The target is the ribosomal processing cysteine protease Prp from Acidaminococcaceae.

Target sequence: MITIDLYRNHKGEITGFRSQGHAGDAPAGESVICAWVSAATQMALVGLEQQLKYPVDYQVDQDKGVLQVTLQRTPDIKTQTLLGSMETVLYQLAEQCPQDVRIREHGGEMNV

Starting nanobody, numbered sequentially rather than by an antibody scheme: EVQLVESGGGLVQAGGSLRLSCVASGITVEDDTLAWYRQPPGNERDWVATITEYFTRYADSVKGRFTVSRDNAKNTLYLQMNSLEPEDTATYYCWDQDDQIWGQGTLVTVSS

This is the structural model for those sequences.
Amino acid sequence: MITIDLYRNHKGEITGFRSQGHAGDAPAGESVICAWVSAATQMALVGLEQQLKYPVDYQVDQDKGVLQVTLQRTPDIKTQTLLGSMETVLYQLAEQCPQDVRIREHGGEMNV
Amino acid sequence: EVQLVESGGGLVQAGGSLRLSCVASGITVEDDTLAWYRQPPGNERDWVATITEYFTRYADSVKGRFTVSRDNAKNTLYLQMNSLEPEDTATYYCWDQDDQIWGQGTLVTVSS
């Protein structure tokens, strides 16, 4: 089971995320799911840190399959374009594979 | 002992409405991430709608016609289905992400 934690402020902006877990005893299809999650989360981190030079704090634990990323400044349109794109891809995956990927929401109220 | 039980399925004419219920027993689903899925005859199970503590999400095919809601006092998830179409014919399942359990399903048949 891969667990994605999305952290938001009171405006609903994504301020950080944590990806943890992996498809341990899973079939080959779940190995593809791990790769998809890794690609989406790594693309967001690379976009934030290397392309935008945006200040982030991040931690990696390969043994536990953990990646955690936290924005160190107030979110802006550029950070939310990257993180919103990551979010959309991860939700589509969780909806298709509810037993392999779960998404937990933390923080502020969303206007709907 | 621990189970989700769907009800409210049946035969309805196109353009009609139906409300599905999913009652949890042996667990409390307050603030859980809950979802509806459907499996059309001879096809794979498709995501329909999700409700979290903070917001709802809908598949594009049901937006504006279906509404997911919950009643924590009754430990129950609902799906209000309006403007039903023949392509909505399926067995509808509820899913609890937090406990990783499925209901047994309730059949909805929409006649033209």
């Amino acid at each position: 089971m891969i667990t994605i934690d999305l952290y938001r402020n009171h405006k609903g902006e994504i301020t950080g995320f944590r990806s943890q877990g992996h498809a341990g005893d899973a079939p080959a299809g779940e190995s593809v799911i791990c790769a998809w999650v890794s690609a989406a989360t790594q693309m967001a981190l690379v976009g934030l840190e290397q392309q935008l030079k945006y200040p982030v704090d991040y931690q990696v634990d390969q043994d536990k399959g953990v990646l955690q990323v936290t924005l160190q400044r107030t979110p802006d349109i550029k950070t939310q374009t990257l993180l919103g794109s990551m979010e959309t891809v991860l939700y589509q995956l969780a909806e298709q594979c509810p037993q392999d990927v779960r998404i937990r929401e933390h923080g502020g109220e969303m206007n709907v | 002992e621990v189970q989700l039980v769907e009800s409210g399925g049946g035969l309805v004419q196109a353009g009609g409405s139906l409300r599905l219920s999913c009652v949890a027993s042996g667990i409390t689903v307050e603030d859980d991430t809950l979802a509806w899925y459907r499996q059309p005859p001879g096809n794979e199970r498709d995501w329909v709608a999700t409700i979290t503590e903070y917001f709802t999400r809908y598949a594009d095919s049901v937006k504006g016609r279906f509404t997911v809601s919950r009643d924590n006092a009754k430990n129950t998830l609902y799906l209000q289905m309006n403007s039903l179409e023949p392509e909505d014919t399926a067995t509808y399942y509820c899913w609890d992400q937090d406990d990783q359990i499925w209901g047994q399903g309730t059949l909805v048949t929409v006649s033209s």

Every structure and outcome here is computed, so each verdict rests on a prediction and not on an experiment.

## Arg57Ile

The starting nanobody is our first template, the design a mutant has to beat. Its Arg57, in CDR2, lies against target Tyr91 and forms a salt bridge with target Glu95. Is any binding benefit expected from Arg57Ile?

Prediction: None. It is a severe liability.

The model finds no reliable placement for this mutant. Isoleucine is short and uncharged, so losing the salt bridge is the likely cause.

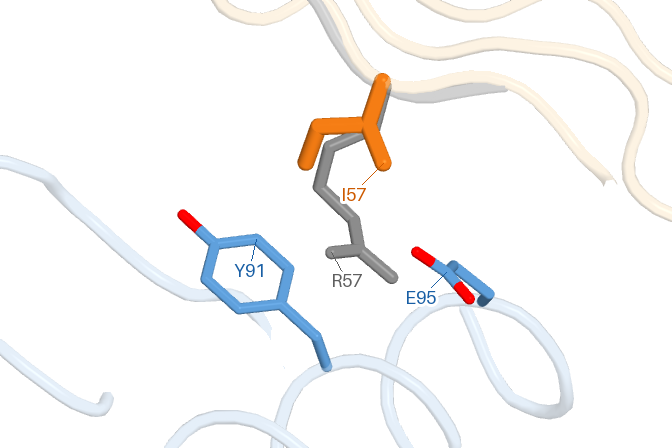
Arg57Ile laid onto the template's pose near target Tyr91 and Glu95, with the old side chain gray, the new one orange and target residues blue. Throughout, dashed lines are the polar contacts of just the one model drawn; the description keeps to bonds found in a majority of the models.

## Phe55Tyr

Binder Phe55, also in CDR2, rests on target Tyr91 and Glu105. Should we expect Phe55Tyr to keep, gain or lose binding?

Prediction: It is likely to lose binding.

The tyrosine hydrogen-bonds to target Arg8 and Tyr91 and touches Arg8 and Glu105. New hydrogen bonds are no guarantee of improvement: these may not repay the cost of taking a hydroxyl out of water.

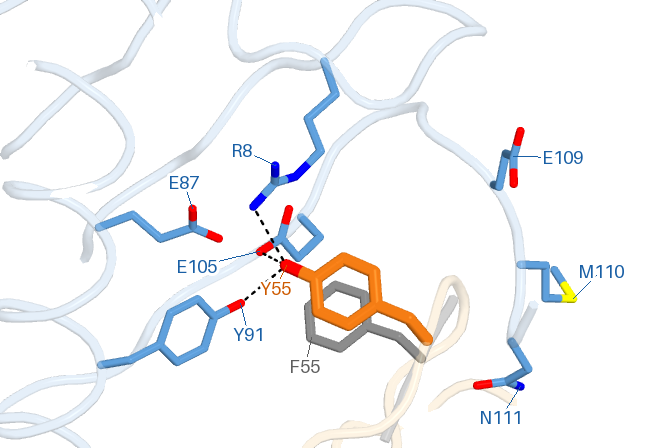
Phe55Tyr with target Arg8, Glu87, Tyr91 and Glu105.

## Tyr54Thr

The neighboring binder residue, Tyr54, meets target Glu105 and Gly107. Would Tyr54Thr bind any differently from the template?

Prediction: Yes, more weakly.

Threonine only grazes target Gly107, Glu109 and Asn111, and binder Trp95 loses touch with target Gln99. The small side chain probably cannot cover the surface that the ring does.

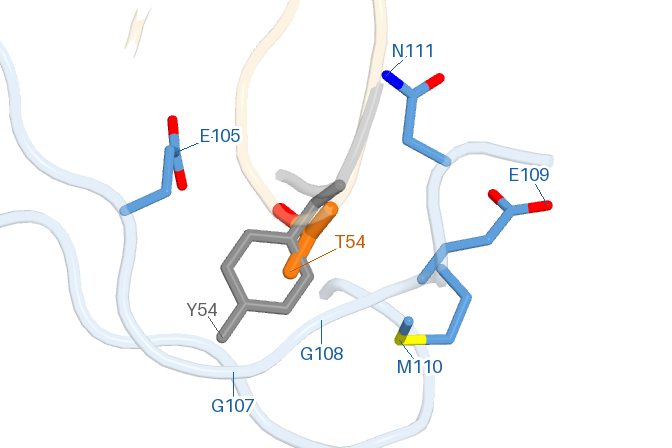
Tyr54Thr with target Glu105, Gly107, Glu109 and Asn111.

## Asp98Asn

Binder Asp98, in CDR3, has no lasting contact with the target. Is Asp98Asn a stronger or weaker binder than the template?

Prediction: Weaker.

Asparagine makes no lasting contact either, but binder Trp95 parts from target Gln99, and binder Gln100 from target Met1. The effect seems indirect, perhaps through the shape of the loop.

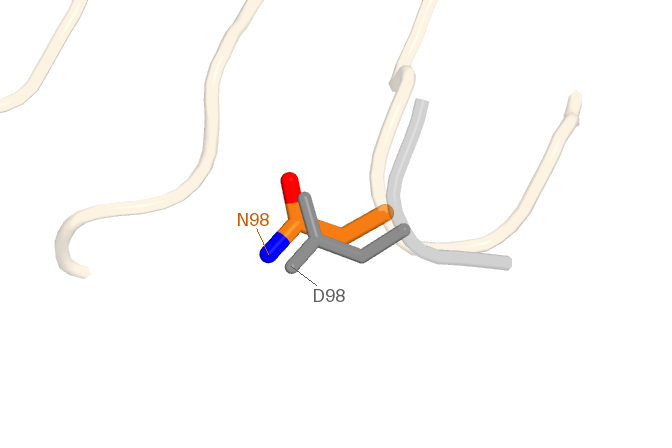
Asp98Asn, with no target residue close enough to be drawn.

## Gln97Glu

Binder Gln97, in CDR3, sits against a target strand, touching Arg102 and hydrogen-bonding to the backbone of Ile103. Does Gln97Glu bring any binding benefit?

Prediction: No, it does a great deal of harm.

No trustworthy complex emerges. Glutamate might seem a natural partner for target Arg102, but it lacks the amide's hydrogen-bond donor, which the target backbone probably needs.

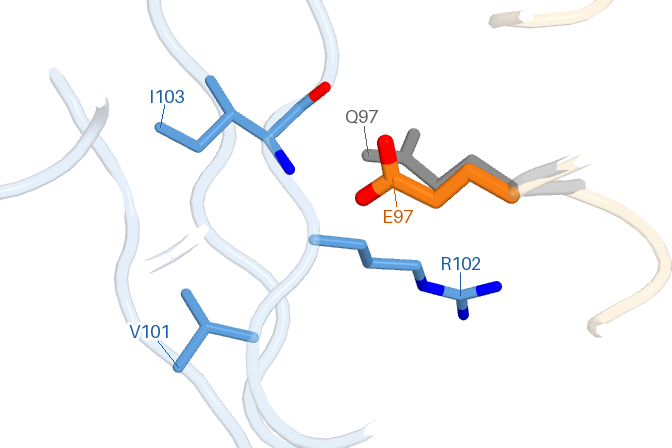
Gln97Glu laid onto the template's pose beside target Val101, Arg102 and Ile103.

## Arg57Ser

We return to binder Arg57, which touches Tyr91 and pairs with Glu95 on the target's helix. Will Arg57Ser keep, gain or lose binding?

Prediction: It is likely to lose a great deal.

The model cannot dock this mutant with confidence. Serine is polar, but like isoleucine it has neither arginine's reach nor its charge, so polarity alone appears insufficient.

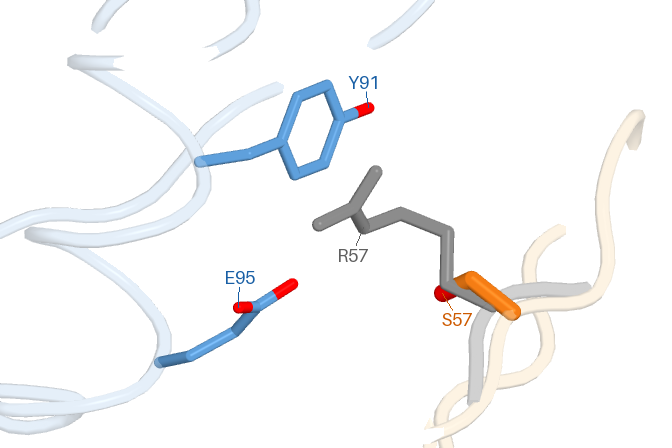
Arg57Ser laid onto the template's pose near target Tyr91 and Glu95.

## Glu53Asn

Binder Glu53 lies in CDR2 and makes no consistent contact with the target. Would Glu53Asn change how the nanobody binds?

Prediction: Yes, it binds more strongly, and this mutant becomes the template.

Asn53 also stays clear of the target, but its neighbors shift. Binder Thr50 gains a hydrogen bond to target Glu95, binder Thr52 reaches target Tyr91, and binder Tyr54 trades target Gly107 for Arg8. Binder Phe55 leaves target Glu105, and binder Arg57 leaves target Tyr91. Removing a negative charge may help the loop settle against an acidic stretch of the target.

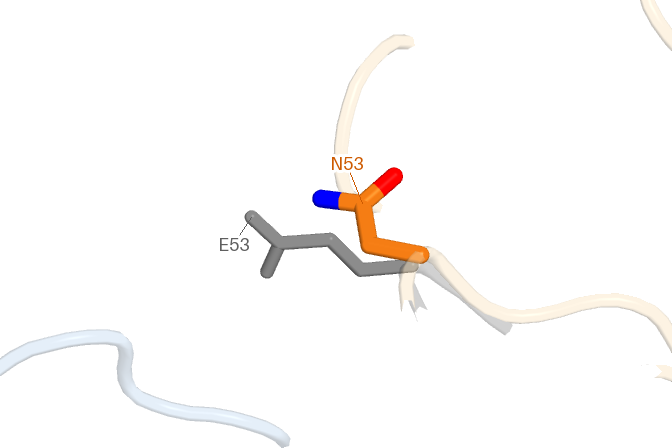
Glu53Asn, with the old binder laid onto the new pose and no target residue close enough to be drawn.

## Thr52Ser

In the template, which now carries Asn53, binder Thr52 leans on target Tyr91. Is Thr52Ser stronger or weaker?

Prediction: Much weaker.

Serine holds no regular contact with the target, although binder Tyr54 picks up target Met110. The replacement removes just a methyl group, which suggests that this group supports the fit against Tyr91.

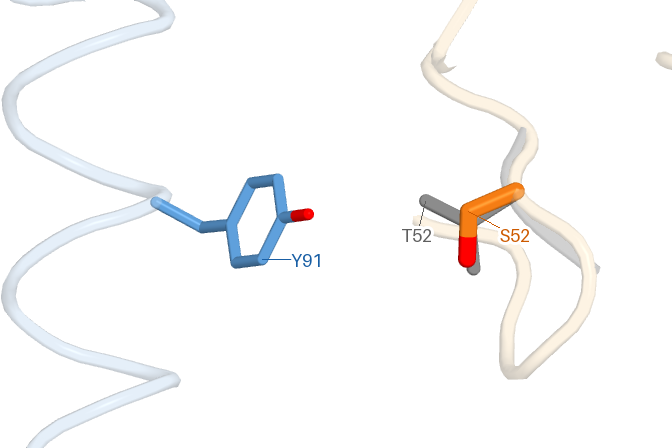
Thr52Ser beside target Tyr91.

## Thr52Ile

Thr52Ile puts a larger, nonpolar side chain at the same binder position next to target Tyr91. Is there any binding benefit?

Prediction: None. It is a liability.

Isoleucine meets target Glu105 instead. Binder Phe55 regains target Glu105 and binder Arg57 regains target Tyr91, but the binder's Thr50, Tyr54 and Gln97 lose contacts with the target's Glu95, Arg8 and Ile103, respectively. Extra bulk or the missing hydroxyl may be undoing the arrangement that came with Asn53.

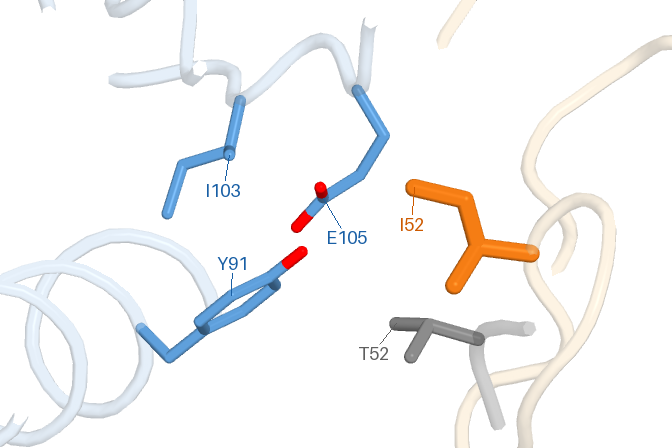
Thr52Ile with target Tyr91, Ile103 and Glu105.

## Arg57Tyr

In this template, binder Arg57 lies along target Glu95 and keeps its salt bridge there. Is Arg57Tyr expected to keep, gain or lose binding?

Prediction: It is likely to lose binding, and heavily.

No dependable binding position is found. Tyrosine offers length and a hydrogen-bond donor, yet a neutral ring apparently cannot stand in for a flexible, charged side chain.

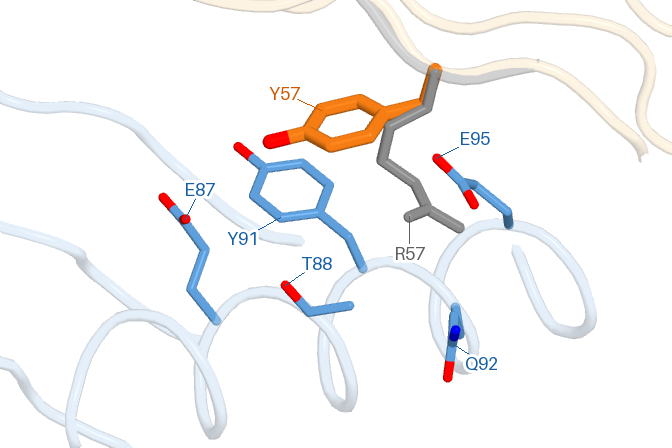
Arg57Tyr laid onto the template's pose near target Glu87, Thr88, Tyr91, Gln92 and Glu95.

## Arg57His

Arg57His gives the binder's partner for target Glu95 a ring that can accept a proton. Would this mutant bind any differently from the template?

Prediction: Yes, far more weakly.

Its placement on the target is uncertain. Histidine is shorter than arginine and mostly uncharged at neutral pH. Together with isoleucine, serine and tyrosine, it points to a need for a full positive charge within reach of Glu95.

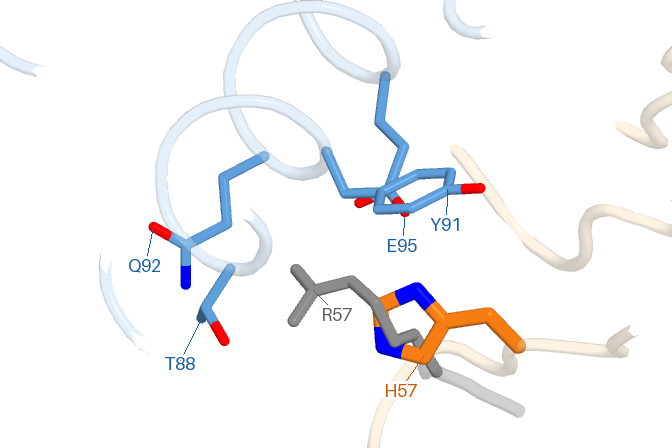
Arg57His with target Thr88, Tyr91, Gln92 and Glu95.

## Thr52Val

Binder Thr52 touches target Tyr91, and Thr52Val keeps nearly the same shape while exchanging the hydroxyl for a methyl. Is this mutant stronger or weaker than the template?

Prediction: Much weaker.

Like isoleucine, valine moves to target Glu105, while binder Phe55 returns to Glu105 and binder Arg57 to target Tyr91. Binder Thr50 loses its hydrogen bond to target Glu95, and binder Tyr54 leaves target Arg8 and Glu105. Since serine also fares poorly, the position probably needs both threonine's hydroxyl and its methyl.

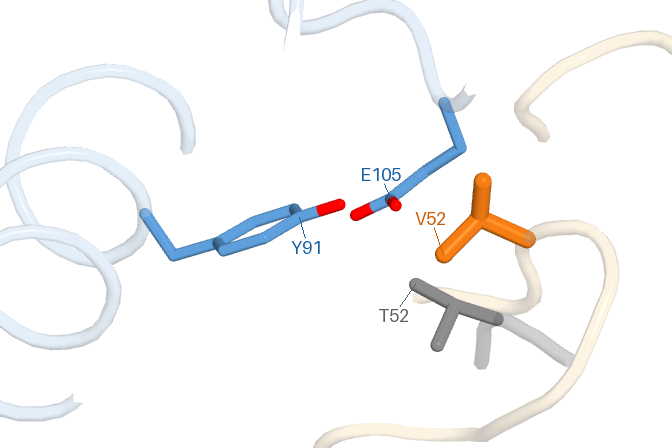
Thr52Val with target Tyr91 and Glu105.

## Phe55Ile

Binder Phe55 now rests on Glu87 and Tyr91 of the target's helix. Any binding benefit from Phe55Ile?

Prediction: Yes, there is a benefit, and Ile55 joins Asn53 in the template.

Isoleucine keeps target Tyr91 and gives up Glu87. Binder Thr52 adds a contact with target Glu105, and binder Arg57 recovers Tyr91. A compact nonpolar side chain may let the loop sit closer than either phenylalanine or tyrosine allows.

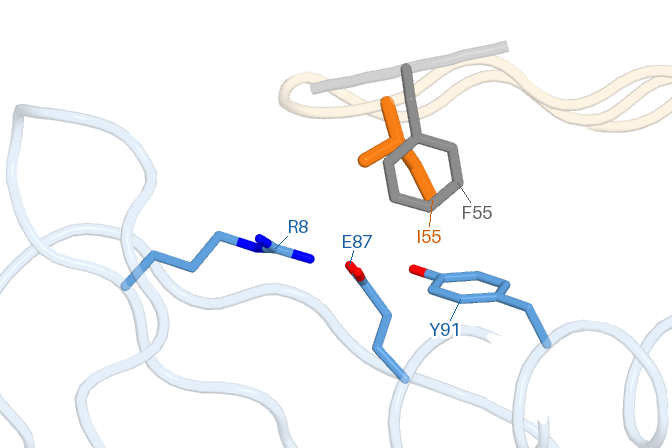
Phe55Ile with target Arg8, Glu87 and Tyr91.

## Gln97Ile

Binder Gln97 touches target Arg102 and Ile103 and still hydrogen-bonds to the latter's backbone. Does Gln97Ile keep, gain or lose binding?

Prediction: It is likely to lose binding by a wide margin.

The model settles on no convincing complex. An isoleucine side chain cannot form hydrogen bonds, so this result, like that for glutamate, suggests that the target strand wants the amide.

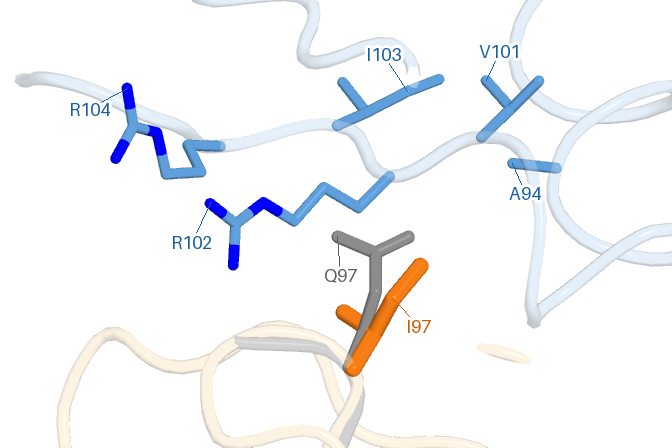
Gln97Ile laid onto the template's pose near target Ala94, Val101, Arg102, Ile103 and Arg104.

## Ile55Asp

The template's Ile55 makes a nonpolar contact with target Tyr91. Would Ile55Asp bind any differently?

Prediction: Yes, far more weakly.

The mutant cannot be placed reliably. Aspartate presumably gives up the nonpolar contact and brings a negative charge close to target Glu87. Both polar replacements at this position, tyrosine and aspartate, do worse than the nonpolar residues they displace.

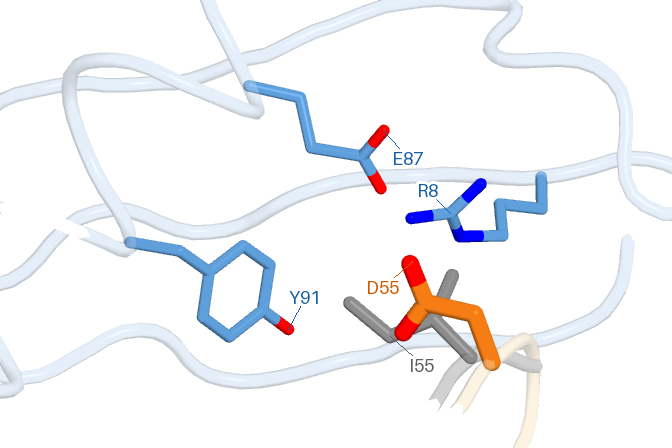
Ile55Asp laid onto the template's pose near target Arg8, Glu87 and Tyr91.

## Thr33Val

Binder Thr33, in CDR1, hydrogen-bonds to the backbone of target Ile103. Is Thr33Val a stronger or weaker binder than the template?

Prediction: Stronger, so Val33 is carried forward with Asn53 and Ile55.

Valine gives up that bond and only brushes target Tyr91, Ile103 and Glu105. These contacts do not explain the gain, though a nonpolar group may suit the surroundings. Notice that the same exchange is predicted to be very costly at position 52.

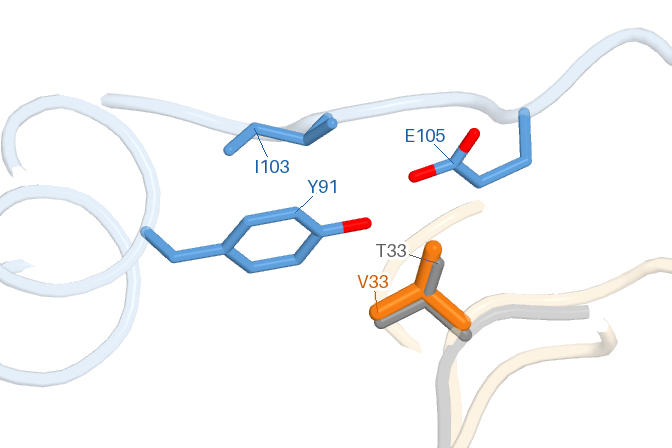
Thr33Val with target Tyr91, Ile103 and Glu105.

## Thr50Asp

Binder Thr50, in CDR2, lies against target Tyr91 and hydrogen-bonds to target Glu95. Does Thr50Asp offer any binding benefit?

Prediction: None. It is a major liability.

No credible binding arrangement appears. The replacement puts a carboxylate where a hydroxyl faced Glu95, probably turning a hydrogen bond into repulsion.

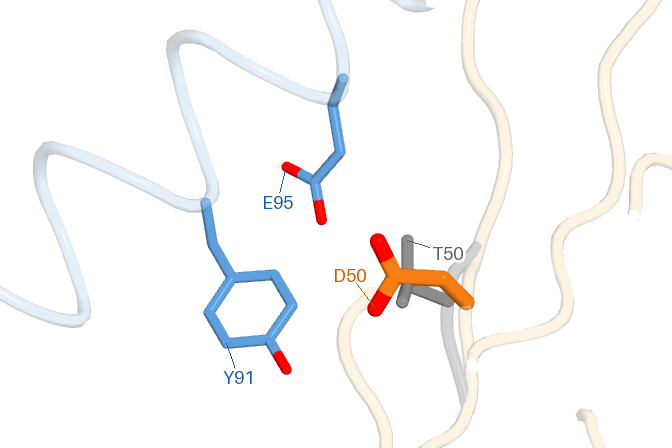
Thr50Asp laid onto the template's pose near target Tyr91 and Glu95.

## Asp99Asn

Binder Asp99, in CDR3, has no persistent contact with the target. Should Asp99Asn keep, gain or lose binding?

Prediction: It is likely to keep it, at about the same level, and the template stays unchanged.

Asparagine likewise remains away from the target. The charge seems to matter little here, unlike at the neighboring binder Asp98.

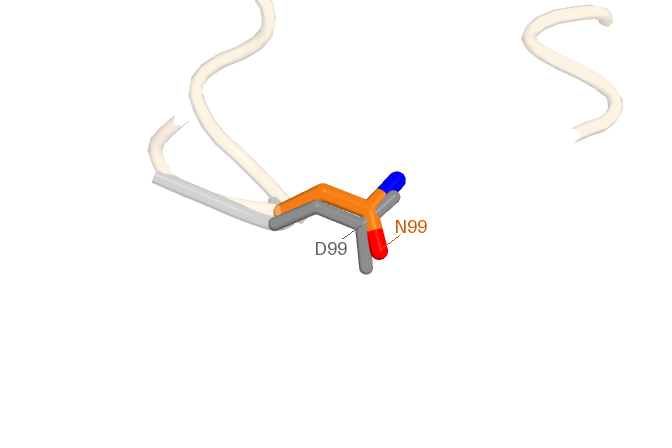
Asp99Asn, with no target residue close enough to be drawn.

## What the target wants

The best design carries Thr33Val, Glu53Asn and Phe55Ile. It is predicted to bind far better than the starting nanobody, with a confidently modelled interface.

Final sequence: EVQLVESGGGLVQAGGSLRLSCVASGITVEDDVLAWYRQPPGNERDWVATITNYITRYADSVKGRFTVSRDNAKNTLYLQMNSLEPEDTATYYCWDQDDQIWGQGTLVTVSS

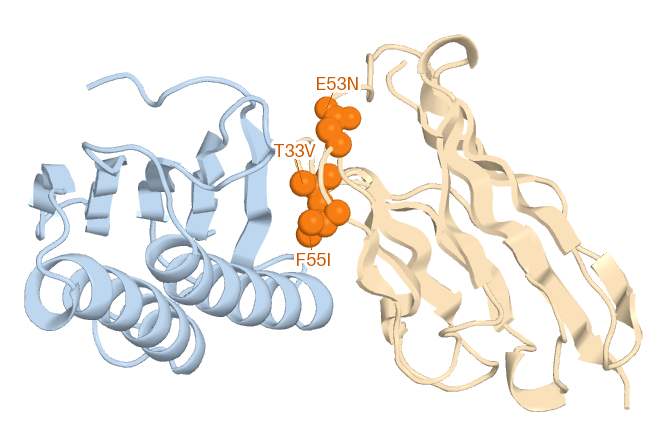
The whole final complex, with the target pale blue, the binder pale orange and the side chains that differ from the start as orange spheres.

On the target's helix, the predictions favor meeting Glu95 with the positive charge of binder Arg57 and the hydroxyl of binder Thr50. Target Tyr91 is best served by a compact nonpolar residue at binder position 55 and by threonine specifically at 52. Along the target's strands and the adjoining loops, they favor the amide of binder Gln97 for the Ile103 backbone, and the large ring of binder Tyr54, which finally reaches target Arg8, Gly12, Glu105 and Gly107.

The binder's Tyr37, Trp47, Trp95 and Trp102 form an aromatic surface around target Glu95 and Pro98, and its Gln100 meets target Met1 and Pro98, but no mutant tests these positions. At the margins, the predictions favor valine at binder position 33, asparagine at 53 and aspartate at 98, whose backbone ends up hydrogen-bonded to target Arg102.

They argue against acidic residues at binder positions 50, 55 and 97, against shrinking Tyr54, and against giving up the charge of Arg57.